Mutations in a minibinder designed against ribosome-binding factor A

The target was ribosome-binding factor A from Clostridium acetobutylicum.

Target sequence: MAKYRAGRINEEVKKAISSIIQNDIRDPRLTSMISVIKVDVTKDLRYAKAYVSILGDEAKKKETMDILKKSESFIRKELGYAVKLRYTPEVIIELDTSIEKGMHIDAILEKIKGSDKNDNR

Starting binder sequence: SKEKKLIVIHLIIIFDDPELIKLLRKWVKSGFSKSTEKEIIKFLKENWEKNPPKGKKRPVKITLKLLN

Here is the predicted structure of the unmutated complex.
């Protein structure tokens, strides 16, 4: 029985929701990469807002978001099996467009290069 | 290429694998060279396509389709 700190709850729920989206939603129209960027779980555990990025054009994003929104109850159910919280939060899926709008792509890539940041070899 | 940068970001987030991240970093530094792209494809085929870890089957399939 693990005690969760606020930051660890967000990370554990994020990992679980990501796994559920990749593994447990069996809709053949899910043909794009879907990344869970961030999860914010409210302190009272009532809501888990998951921000997703979808690789694709606007039509594919809309189709994928429609599927994910319709799957929120299923995702909540699977979340309850995956993460042992006092209360299983309602899942709210939101589209994140910040990465694709290009304002931080290079900064994100530099952050990920961290171990080689000053390496010219 | 903006599309290839987005592919890199998604792969890092989804897979969170140190070996793949090293190859993706090399790919970005090389200006998305074809030779590094082939290394990434080879890595995915050898390590993930045949026995994908839980949650990675669909992302592996999609990635290989995008890069081929």
């Amino acid at each position: 029985m693990a005690k969760y700190r606020a930051g660890r709850i967000n990370e554990e729920v994020k990992k679980a929701i990501s796994s559920i989206i990749q593994n447990d939603i069996r809709d053949p129209r899910l043909t794009s990469m879907i990344s869970v960027i961030k999860v914010d779980v409210t302190k009272d555990l009532r809501y888990a807002k998951a921000y997703v990025s979808i690789l694709g054009d606007e039509a594919k994003k809309k189709e994928t978001m429609d599927i994910l929104k319709k799957s929120e109850s299923f995702i909540r159910k699977e979340l309850g099996y995956a993460v042992k919280l006092r209360y299983t939060p309602e899942v709210i899926i939101e589209l994140d467009t910040s990465i694709e709008k290009g304002m931080h792509i290079d900064a994100i890539l530099e952050k990920i290069k961290g171990s080689d940041k000053n390496d010219n070899r | 290429s903006k599309e290839k940068k987005l592919i890199v970001i998604h792969l890092i987030i989804i897979f969170d694998d140190p070996e793949l991240i090293k190859l993706l970093r090399k790919w970005v530094k090389s200006g998305f060279s074809k030779s590094t792209e082939k290394e990434i494809i080879k890595f995915l085929k050898e390590n993930w396509e045949k026995n994908p870890p839980k949650g990675k089957k669909r992302p592996v399939k999609i990635t290989l389709k995008l890069l081929n």

Nothing was measured experimentally; all structures and binding effects were computational predictions.

The first candidate introduced Leu11Tyr and Leu66Ala into the starting binder, the initial template. Leu11, in helix 1, rested against target Met33, and Leu66, in helix 4, grazed target Met33 and Leu55. With these mutations, the binder was expected to bind far less tightly, and the template was kept. No reliable bound arrangement emerged. Enlarging one leucine and shortening the other may have spoiled the fit around target Met33.

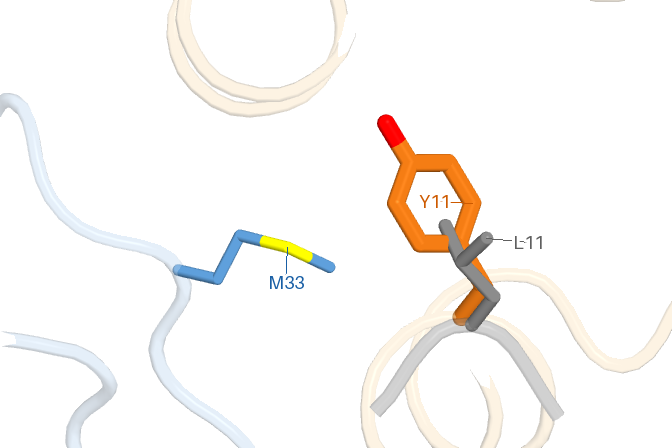
Leu11Tyr beside target Met33, with the old side chain in gray, the new one in orange and the target in blue. Dashes in these pictures mark polar contacts in a single prediction; the text follows the consensus of the predictions, so the two can differ.

The next candidate combined Lys2His and Leu11Glu in helix 1. Lys2 hydrogen-bonded to the backbone of target Glu100 and lay against target Ile105, while Leu11 met target Met33. Once both were in the sequence, predicted affinity was much lower, and they were discarded. The binder could not be placed with confidence. Glutamate, like tyrosine, was plausibly a poor substitute for leucine beside a nonpolar methionine, although neither was tested alone.

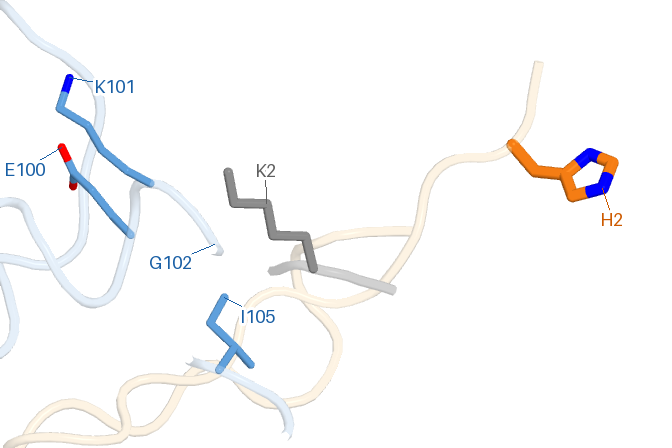
Lys2His, overlaid on the template's pose, near target Glu100 and Ile105.

Leu6Arg and Gly55Leu followed. Leu6, in helix 1, nestled among target Leu55, Ile99, Glu100 and Ile105, and the backbone of binder loop residue Gly55 hydrogen-bonded to target Asn23. The resulting candidate was modelled as a far looser binder than the template and was dropped. Its position on the target was uncertain. Arginine probably brought charge into a largely hydrophobic patch, and replacing glycine may have restricted the loop.

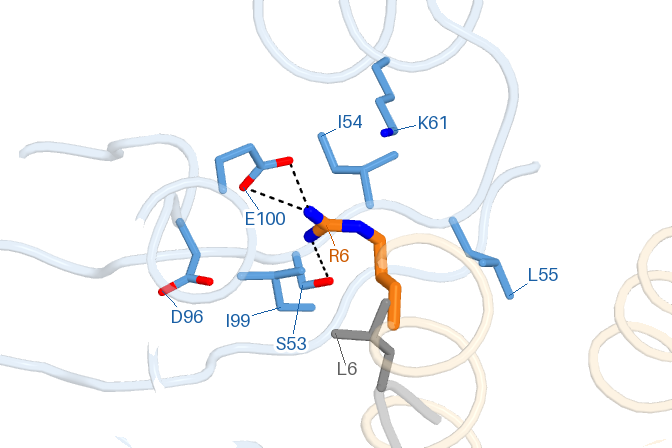
Leu6Arg with target Leu55, Ile99 and Glu100.

Lys54His was paired with Ile62Gln. Lys54, in the binder's loop, brushed target Ser19 and Asn23, whereas Ile62, in helix 4, lay across target Thr31, Ser32 and Met33. In this event, affinity was predicted to decrease, so the template stood. His54 made a backbone hydrogen bond to target Asn23, but Gln62 held no lasting contact, and binder Lys2 lost its bond to target Glu100. The loss of isoleucine's packing likely outweighed the new bond.

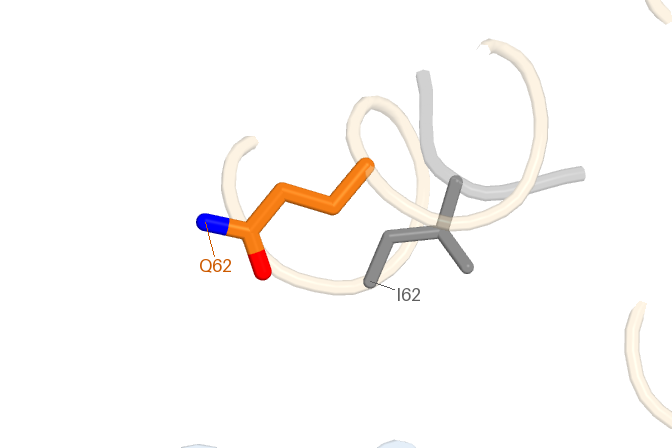
Ile62Gln, with the template overlaid on the candidate's pose and no target residue near enough to draw.

Ile14Val and Lys29Glu came next. Ile14, in helix 1, pressed against target Met33 and Ser35, and Lys29, in helix 2, only skimmed target Lys113. Predicted binding went up, and this candidate became the template. Both new residues kept their predecessors' contacts. Binder Pro59 gained packing against target Met33, while binder Lys5 lost a salt bridge to target Asp106, and binder Leu6 and Leu11 lost contact with target Leu55 and Met33, respectively. The smaller valine may have let the binder settle differently, but the contacts did not clearly explain the gain or assign it to either mutation.

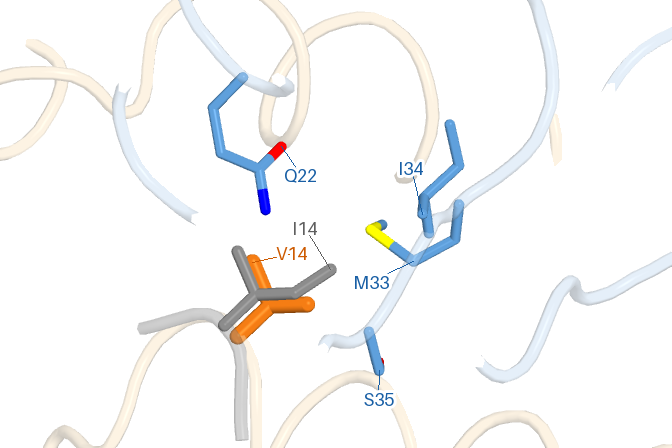
Ile14Val with target Gln22, Met33, Ile34 and Ser35.

Lys5Glu and Leu6Lys altered neighbors in helix 1. Lys5 lay along target Ile105 and Leu109, and Leu6 against target Ile99 and Ile105. With this pair, the binder was expected to bind far less tightly, and neither was retained. No dependable complex was obtained. As with arginine earlier, a charge at binder position 6 probably suited the isoleucines poorly, and Glu5 may have been repelled by target Asp106.

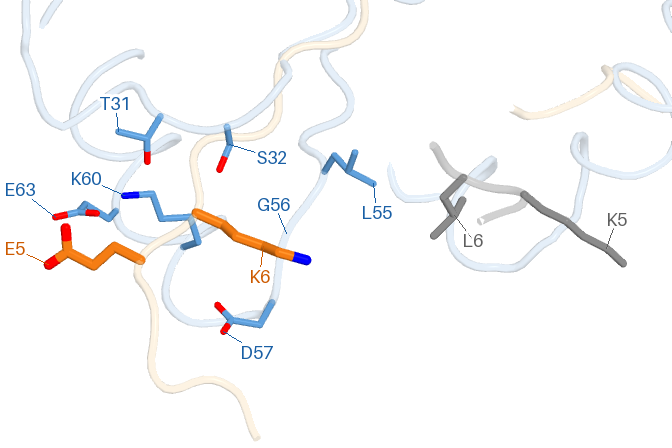
Leu6Lys and Lys5Glu, overlaid on the template's pose, with target residues including Leu55, Asp57 and Lys60.

Leu6Phe and Ile9Ser changed the same helical face. Both original residues touched target Ile99 and Ile105, and Ile9 also reached target Ile108. Once these mutations were in place, computed affinity was much lower, and the template was unchanged. Phe6 met target Leu55, Ile99 and Glu100, while Ser9 kept only target Ile99. Binder Ile12 picked up target Ile108, but binder Lys2 lost its hydrogen bond. Neither new residue covered target Ile105, suggesting that hydrophobic packing there mattered.

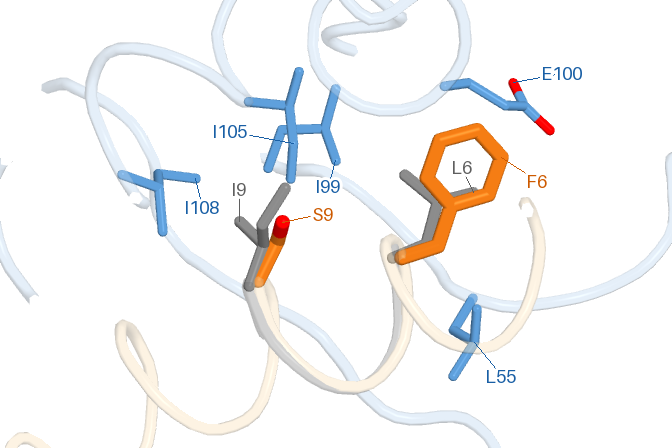
Leu6Phe and Ile9Ser with target Leu55, Ile99, Glu100, Ile105 and Ile108.

Another candidate carried Arg25Glu and Ile62Met. Arg25, in helix 2, lay against target Ile112 and Lys113 and hydrogen-bonded to the former's backbone; Ile62 covered target Thr31 to Met33. The result was a far looser predicted binder than the template and was set aside. Glu25 made no persistent contact, and Met62 missed target Ser32. Binder Arg58 gained contacts with target Gln22, while binder Pro59 left target Met33. Glutamate lacks arginine's reach and hydrogen-bond donors, which probably contributed.

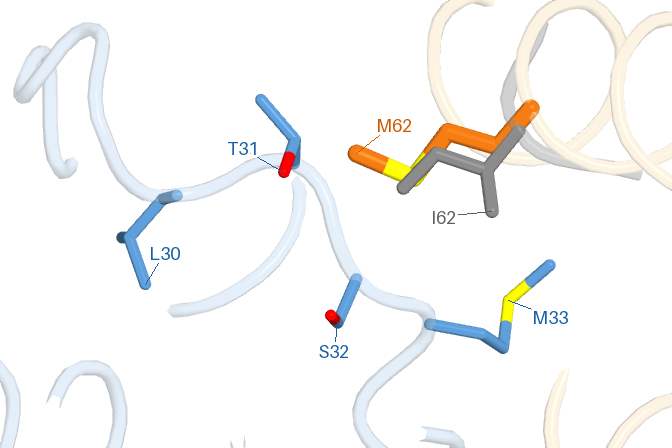
Ile62Met with target Leu30, Thr31, Ser32 and Met33.

Val28Gly was tested with Arg58Lys. Val28, in helix 2, lightly touched target Leu109, Ile112 and Lys113. Arg58, in helix 4, hydrogen-bonded to the backbone of target Ile21 and Ile25 and rested on target Leu30. Given these changes, affinity was predicted to fall sharply, and they were not kept. The binding mode was unresolved. Glycine may have destabilized the helix, and lysine's single amine may not have bridged backbone carbonyls as arginine's broad guanidinium did.

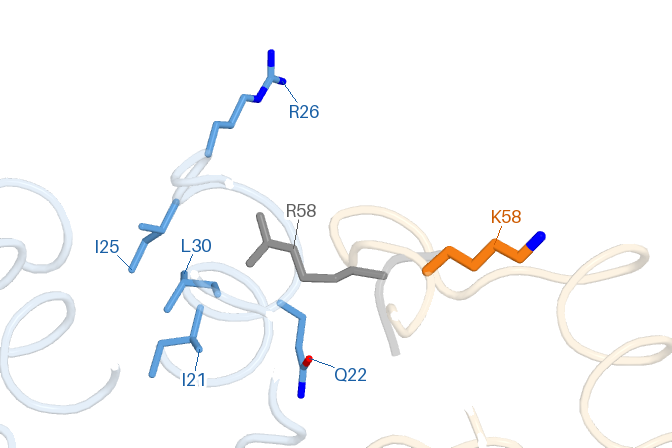
Arg58Lys, overlaid on the template's pose, near target Ile21, Gln22, Ile25 and Leu30.

Ile7Phe and Leu66Phe both concerned target Leu55, which binder Ile7 grazed from helix 1 and binder Leu66 contacted more fully from helix 4. Modelled binding went down steeply, leaving the template in place. Both rings packed against target Leu55, and binder Arg58 added contact with target Gln22. These contacts did not explain the loss, though two bulky rings might have strained the binder's own packing.

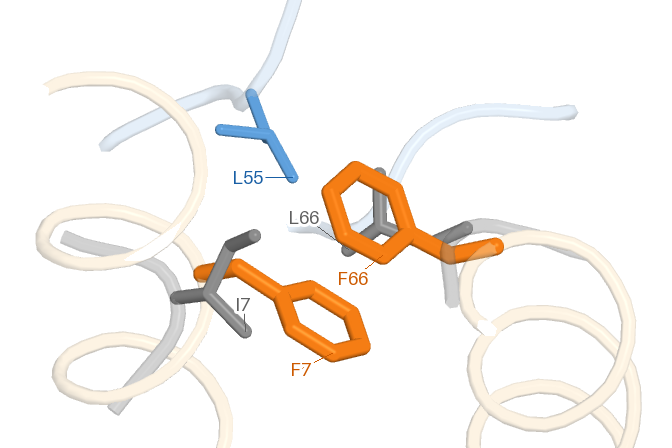
Leu66Phe and Ile7Phe with target Leu55.

Val14Ile, a reversion, accompanied Arg58Trp. Val14 touched target Met33 and Ser35, and Arg58 bridged the backbone of target Ile21 and Ile25. With both mutations, the binder was expected to bind much less tightly, and the candidate was dropped. Ile14 kept only target Met33, which regained binder Leu11 but lost binder Pro59. Trp58 lay on target Leu30 and Thr31 without hydrogen bonds, suggesting that aromatic packing could not replace them.

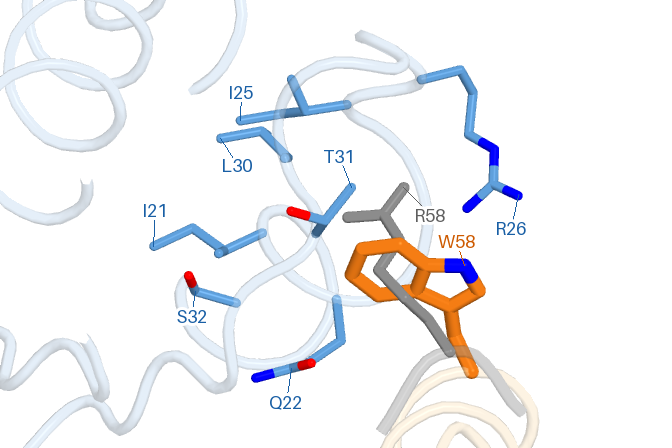
Arg58Trp with target residues including Ile21, Ile25, Leu30 and Thr31.

Glu29Arg was then combined with Arg58Tyr. Glu29 scarcely reached target Lys113, while Arg58 held its backbone bonds and its contact with target Leu30. Once the pair was introduced, predicted affinity was lower, and the template remained. Arg29 formed a salt bridge with target Asp119, Tyr58 packed against target Leu30 and bonded to its backbone, and binder Lys56 bonded to target Gln22. These additions apparently did not repay the lost bonds to target Ile21 and Ile25.

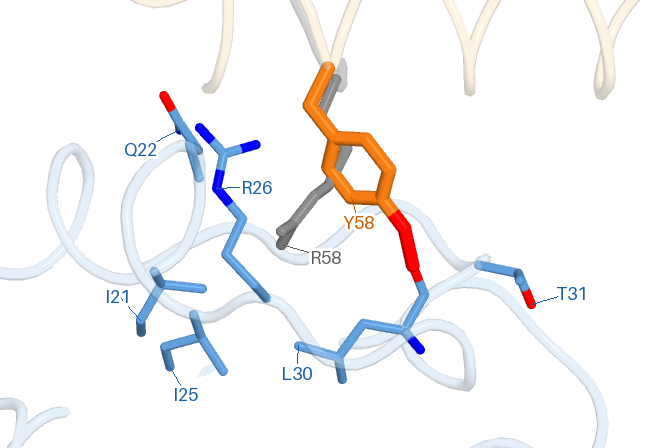
Arg58Tyr with target residues including Ile21, Gln22, Ile25 and Leu30.

Ile13Arg and Phe15Trp were evaluated in helix 1, where Ile13 sat against target Ser35 and Phe15 had no consistent target contact. This candidate was computed to be a far looser binder than the template and was rejected. No trustworthy placement was found. A long, charged arginine may have fitted poorly against the target's strand, or tryptophan may have disturbed the binder's fold.

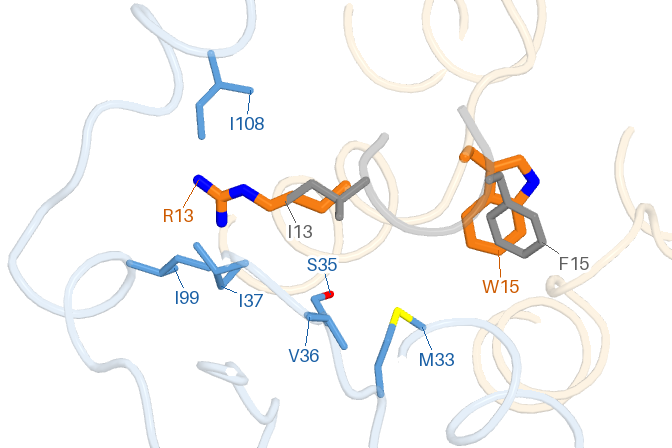
Ile13Arg and Phe15Trp with target residues including Ser35, Val36, Ile37 and Ile108.

Ile12Thr came with Glu29Leu. Ile12, in helix 1, leaned on target Ile112, and Glu29 brushed target Lys113. In this case, affinity was expected to decrease greatly, and neither mutation was carried forward. The complex could not be modelled reliably. The smaller, polar threonine probably weakened a hydrophobic contact, although a cost from binder Leu29 could not be excluded.

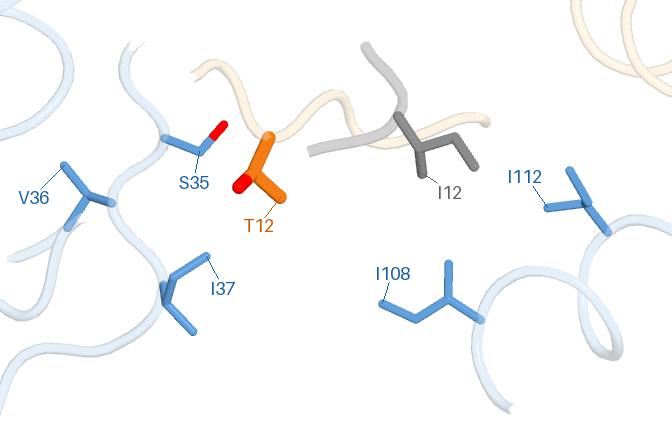
Ile12Thr, overlaid on the template's pose, near target Ile37, Ile108 and Ile112.

Lys56Leu and Thr63Ala replaced two marginal contacts, from binder loop residue Lys56 to target Asn23 and from Thr63, in helix 4, to target Met33. Predicted binding rose, and the candidate became the template. Leu56 packed against target Gln22, Ala63 still only grazed target Met33, and binder Arg58 gained a hydrogen bond to the backbone of target Gln22. Leucine may have steadied the loop and the nearby arginine, but the two mutations were not separated.

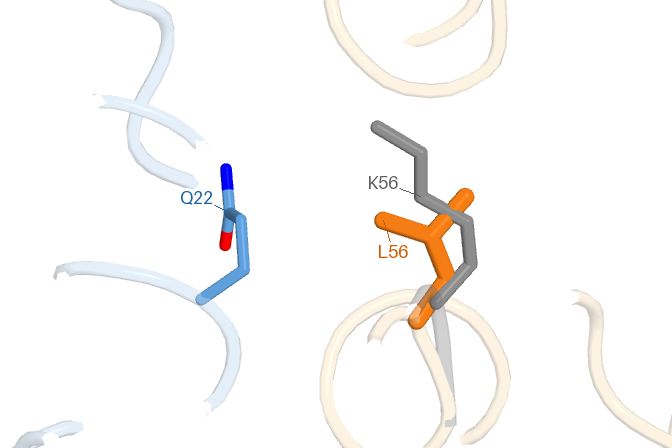
Lys56Leu with target Gln22.

Val14Gln and Pro59Tyr followed. Val14 contacted target Met33 and Ser35, and Pro59, in helix 4, contacted target Gln22. With these mutations, the binder was expected to bind far less tightly, and the template was kept. Both new residues touched target Met33 and bonded to the backbone of target Ile34, and Gln14 also bonded to target Gln22 and Ser35. However, binder Arg58 exchanged its bonds to target Ile21 and Gln22 for one to target Leu30. The larger side chains may have displaced it, outweighing the contacts gained.

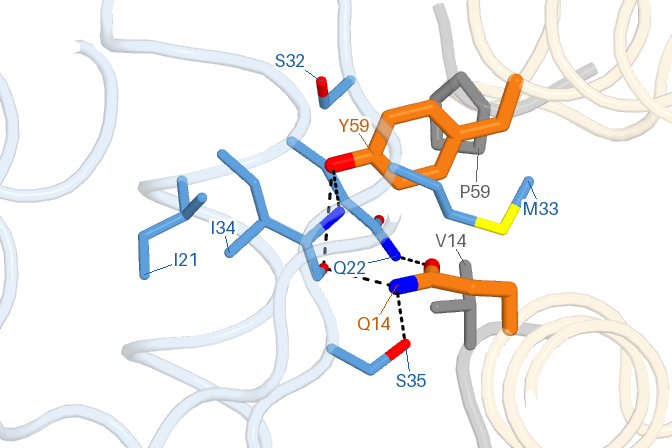
Val14Gln and Pro59Tyr with target residues including Gln22, Met33, Ile34 and Ser35.

Glu29Gln was paired with Ile62Thr. In this template, Glu29 lay near the similarly charged target Asp116, and Ile62 still covered target Thr31 to Met33. Once both were present, modelled affinity was much lower, and they were discarded. Gln29 removed the like-charge pairing and skimmed target Lys113 and Asp119. Thr62 traded packing against target Thr31 for a bond to its backbone, and binder Arg58 lost its bond to target Gln22. Together with the glutamine and methionine candidates, this suggested a preference for isoleucine's branched, nonpolar shape at binder position 62.

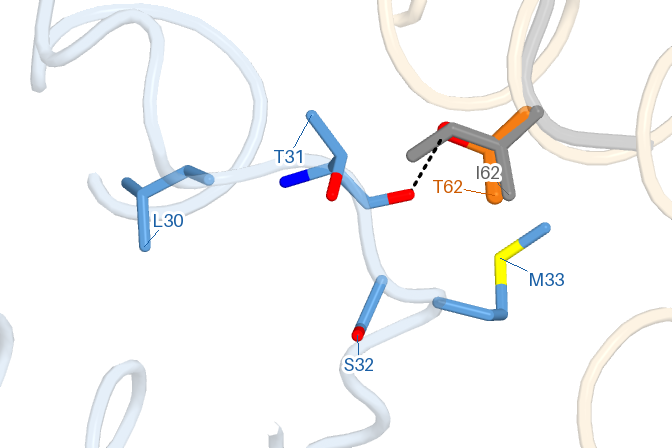
Ile62Thr with target Leu30, Thr31, Ser32 and Met33.

Ile21Trp and Arg58His were introduced together. Binder Ile21, in helix 2, touched target Ile112, while Arg58 bonded to the backbone of target Ile21, Gln22 and Ile25. The candidate was predicted to be a far looser binder than the template and was not adopted. Its docking was uncertain. Histidine was probably too short to span those backbone groups, and tryptophan may have crowded target Ile112.

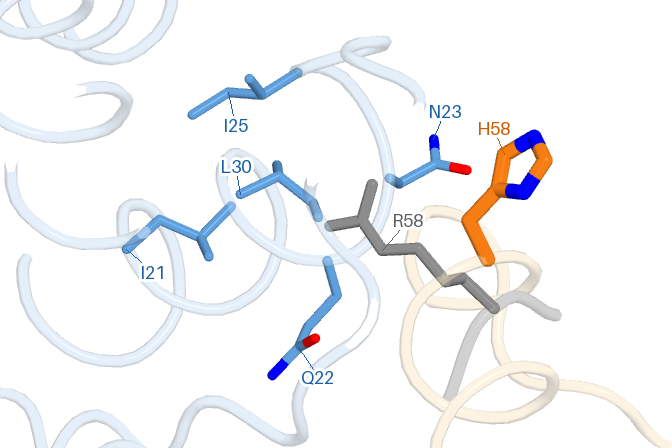
Arg58His, overlaid on the template's pose, near target Ile21, Gln22, Ile25 and Leu30.

Ile7Leu was combined with Ala63Arg. Ile7 made only glancing contact with target Leu55, as did Ala63 with target Met33. Given this pair, affinity was predicted to drop steeply, and the template stood. No convincing bound structure resulted. The slight original contacts offered little explanation, though arginine may have been too large beside target Met33.

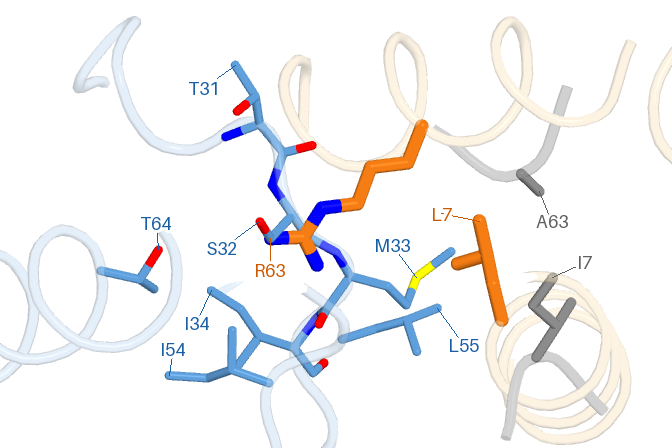
Ala63Arg and Ile7Leu, overlaid on the template's pose, with target residues including Met33 and Leu55.

The best design overall carried Ile14Val, Lys29Glu, Lys56Leu and Thr63Ala. It was predicted to bind far better than the starting binder, with a confidently modelled interface.

Final binder sequence: SKEKKLIVIHLIIVFDDPELIKLLRKWVESGFSKSTEKEIIKFLKENWEKNPPKGLKRPVKIALKLLN

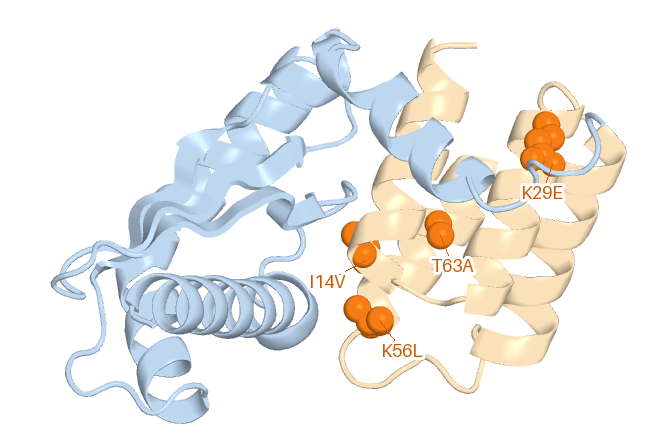
The final complex, with the target in pale blue, the binder in pale orange and side chains that differ from the start as orange spheres.

The predictions favored aliphatic packing over target Ile99, Ile105, Ile108, Leu109 and Ile112, supplied by binder Leu6, Ile9, Ile12, Ile21 and Val28 and the long side chains of Lys5 and Arg25. Around target Met33 and Ser35, they favored branched nonpolar residues at binder positions 13, 14 and 62. Binder His10 hydrogen-bonded to target Ser35 and Ser53 but was never varied. At the backbone of target Ile21, Gln22 and Ile25, they favored binder Arg58, flanked by Leu56 and Pro59.

Because mutations came in pairs, these individual preferences remained inferences. In the binder, the predictions disfavored charged or polar replacements on the hydrophobic face of helix 1, added aromatic bulk near target Met33 and Leu55, and every tested replacement of binder Arg58 or Ile62, even when new hydrogen bonds formed.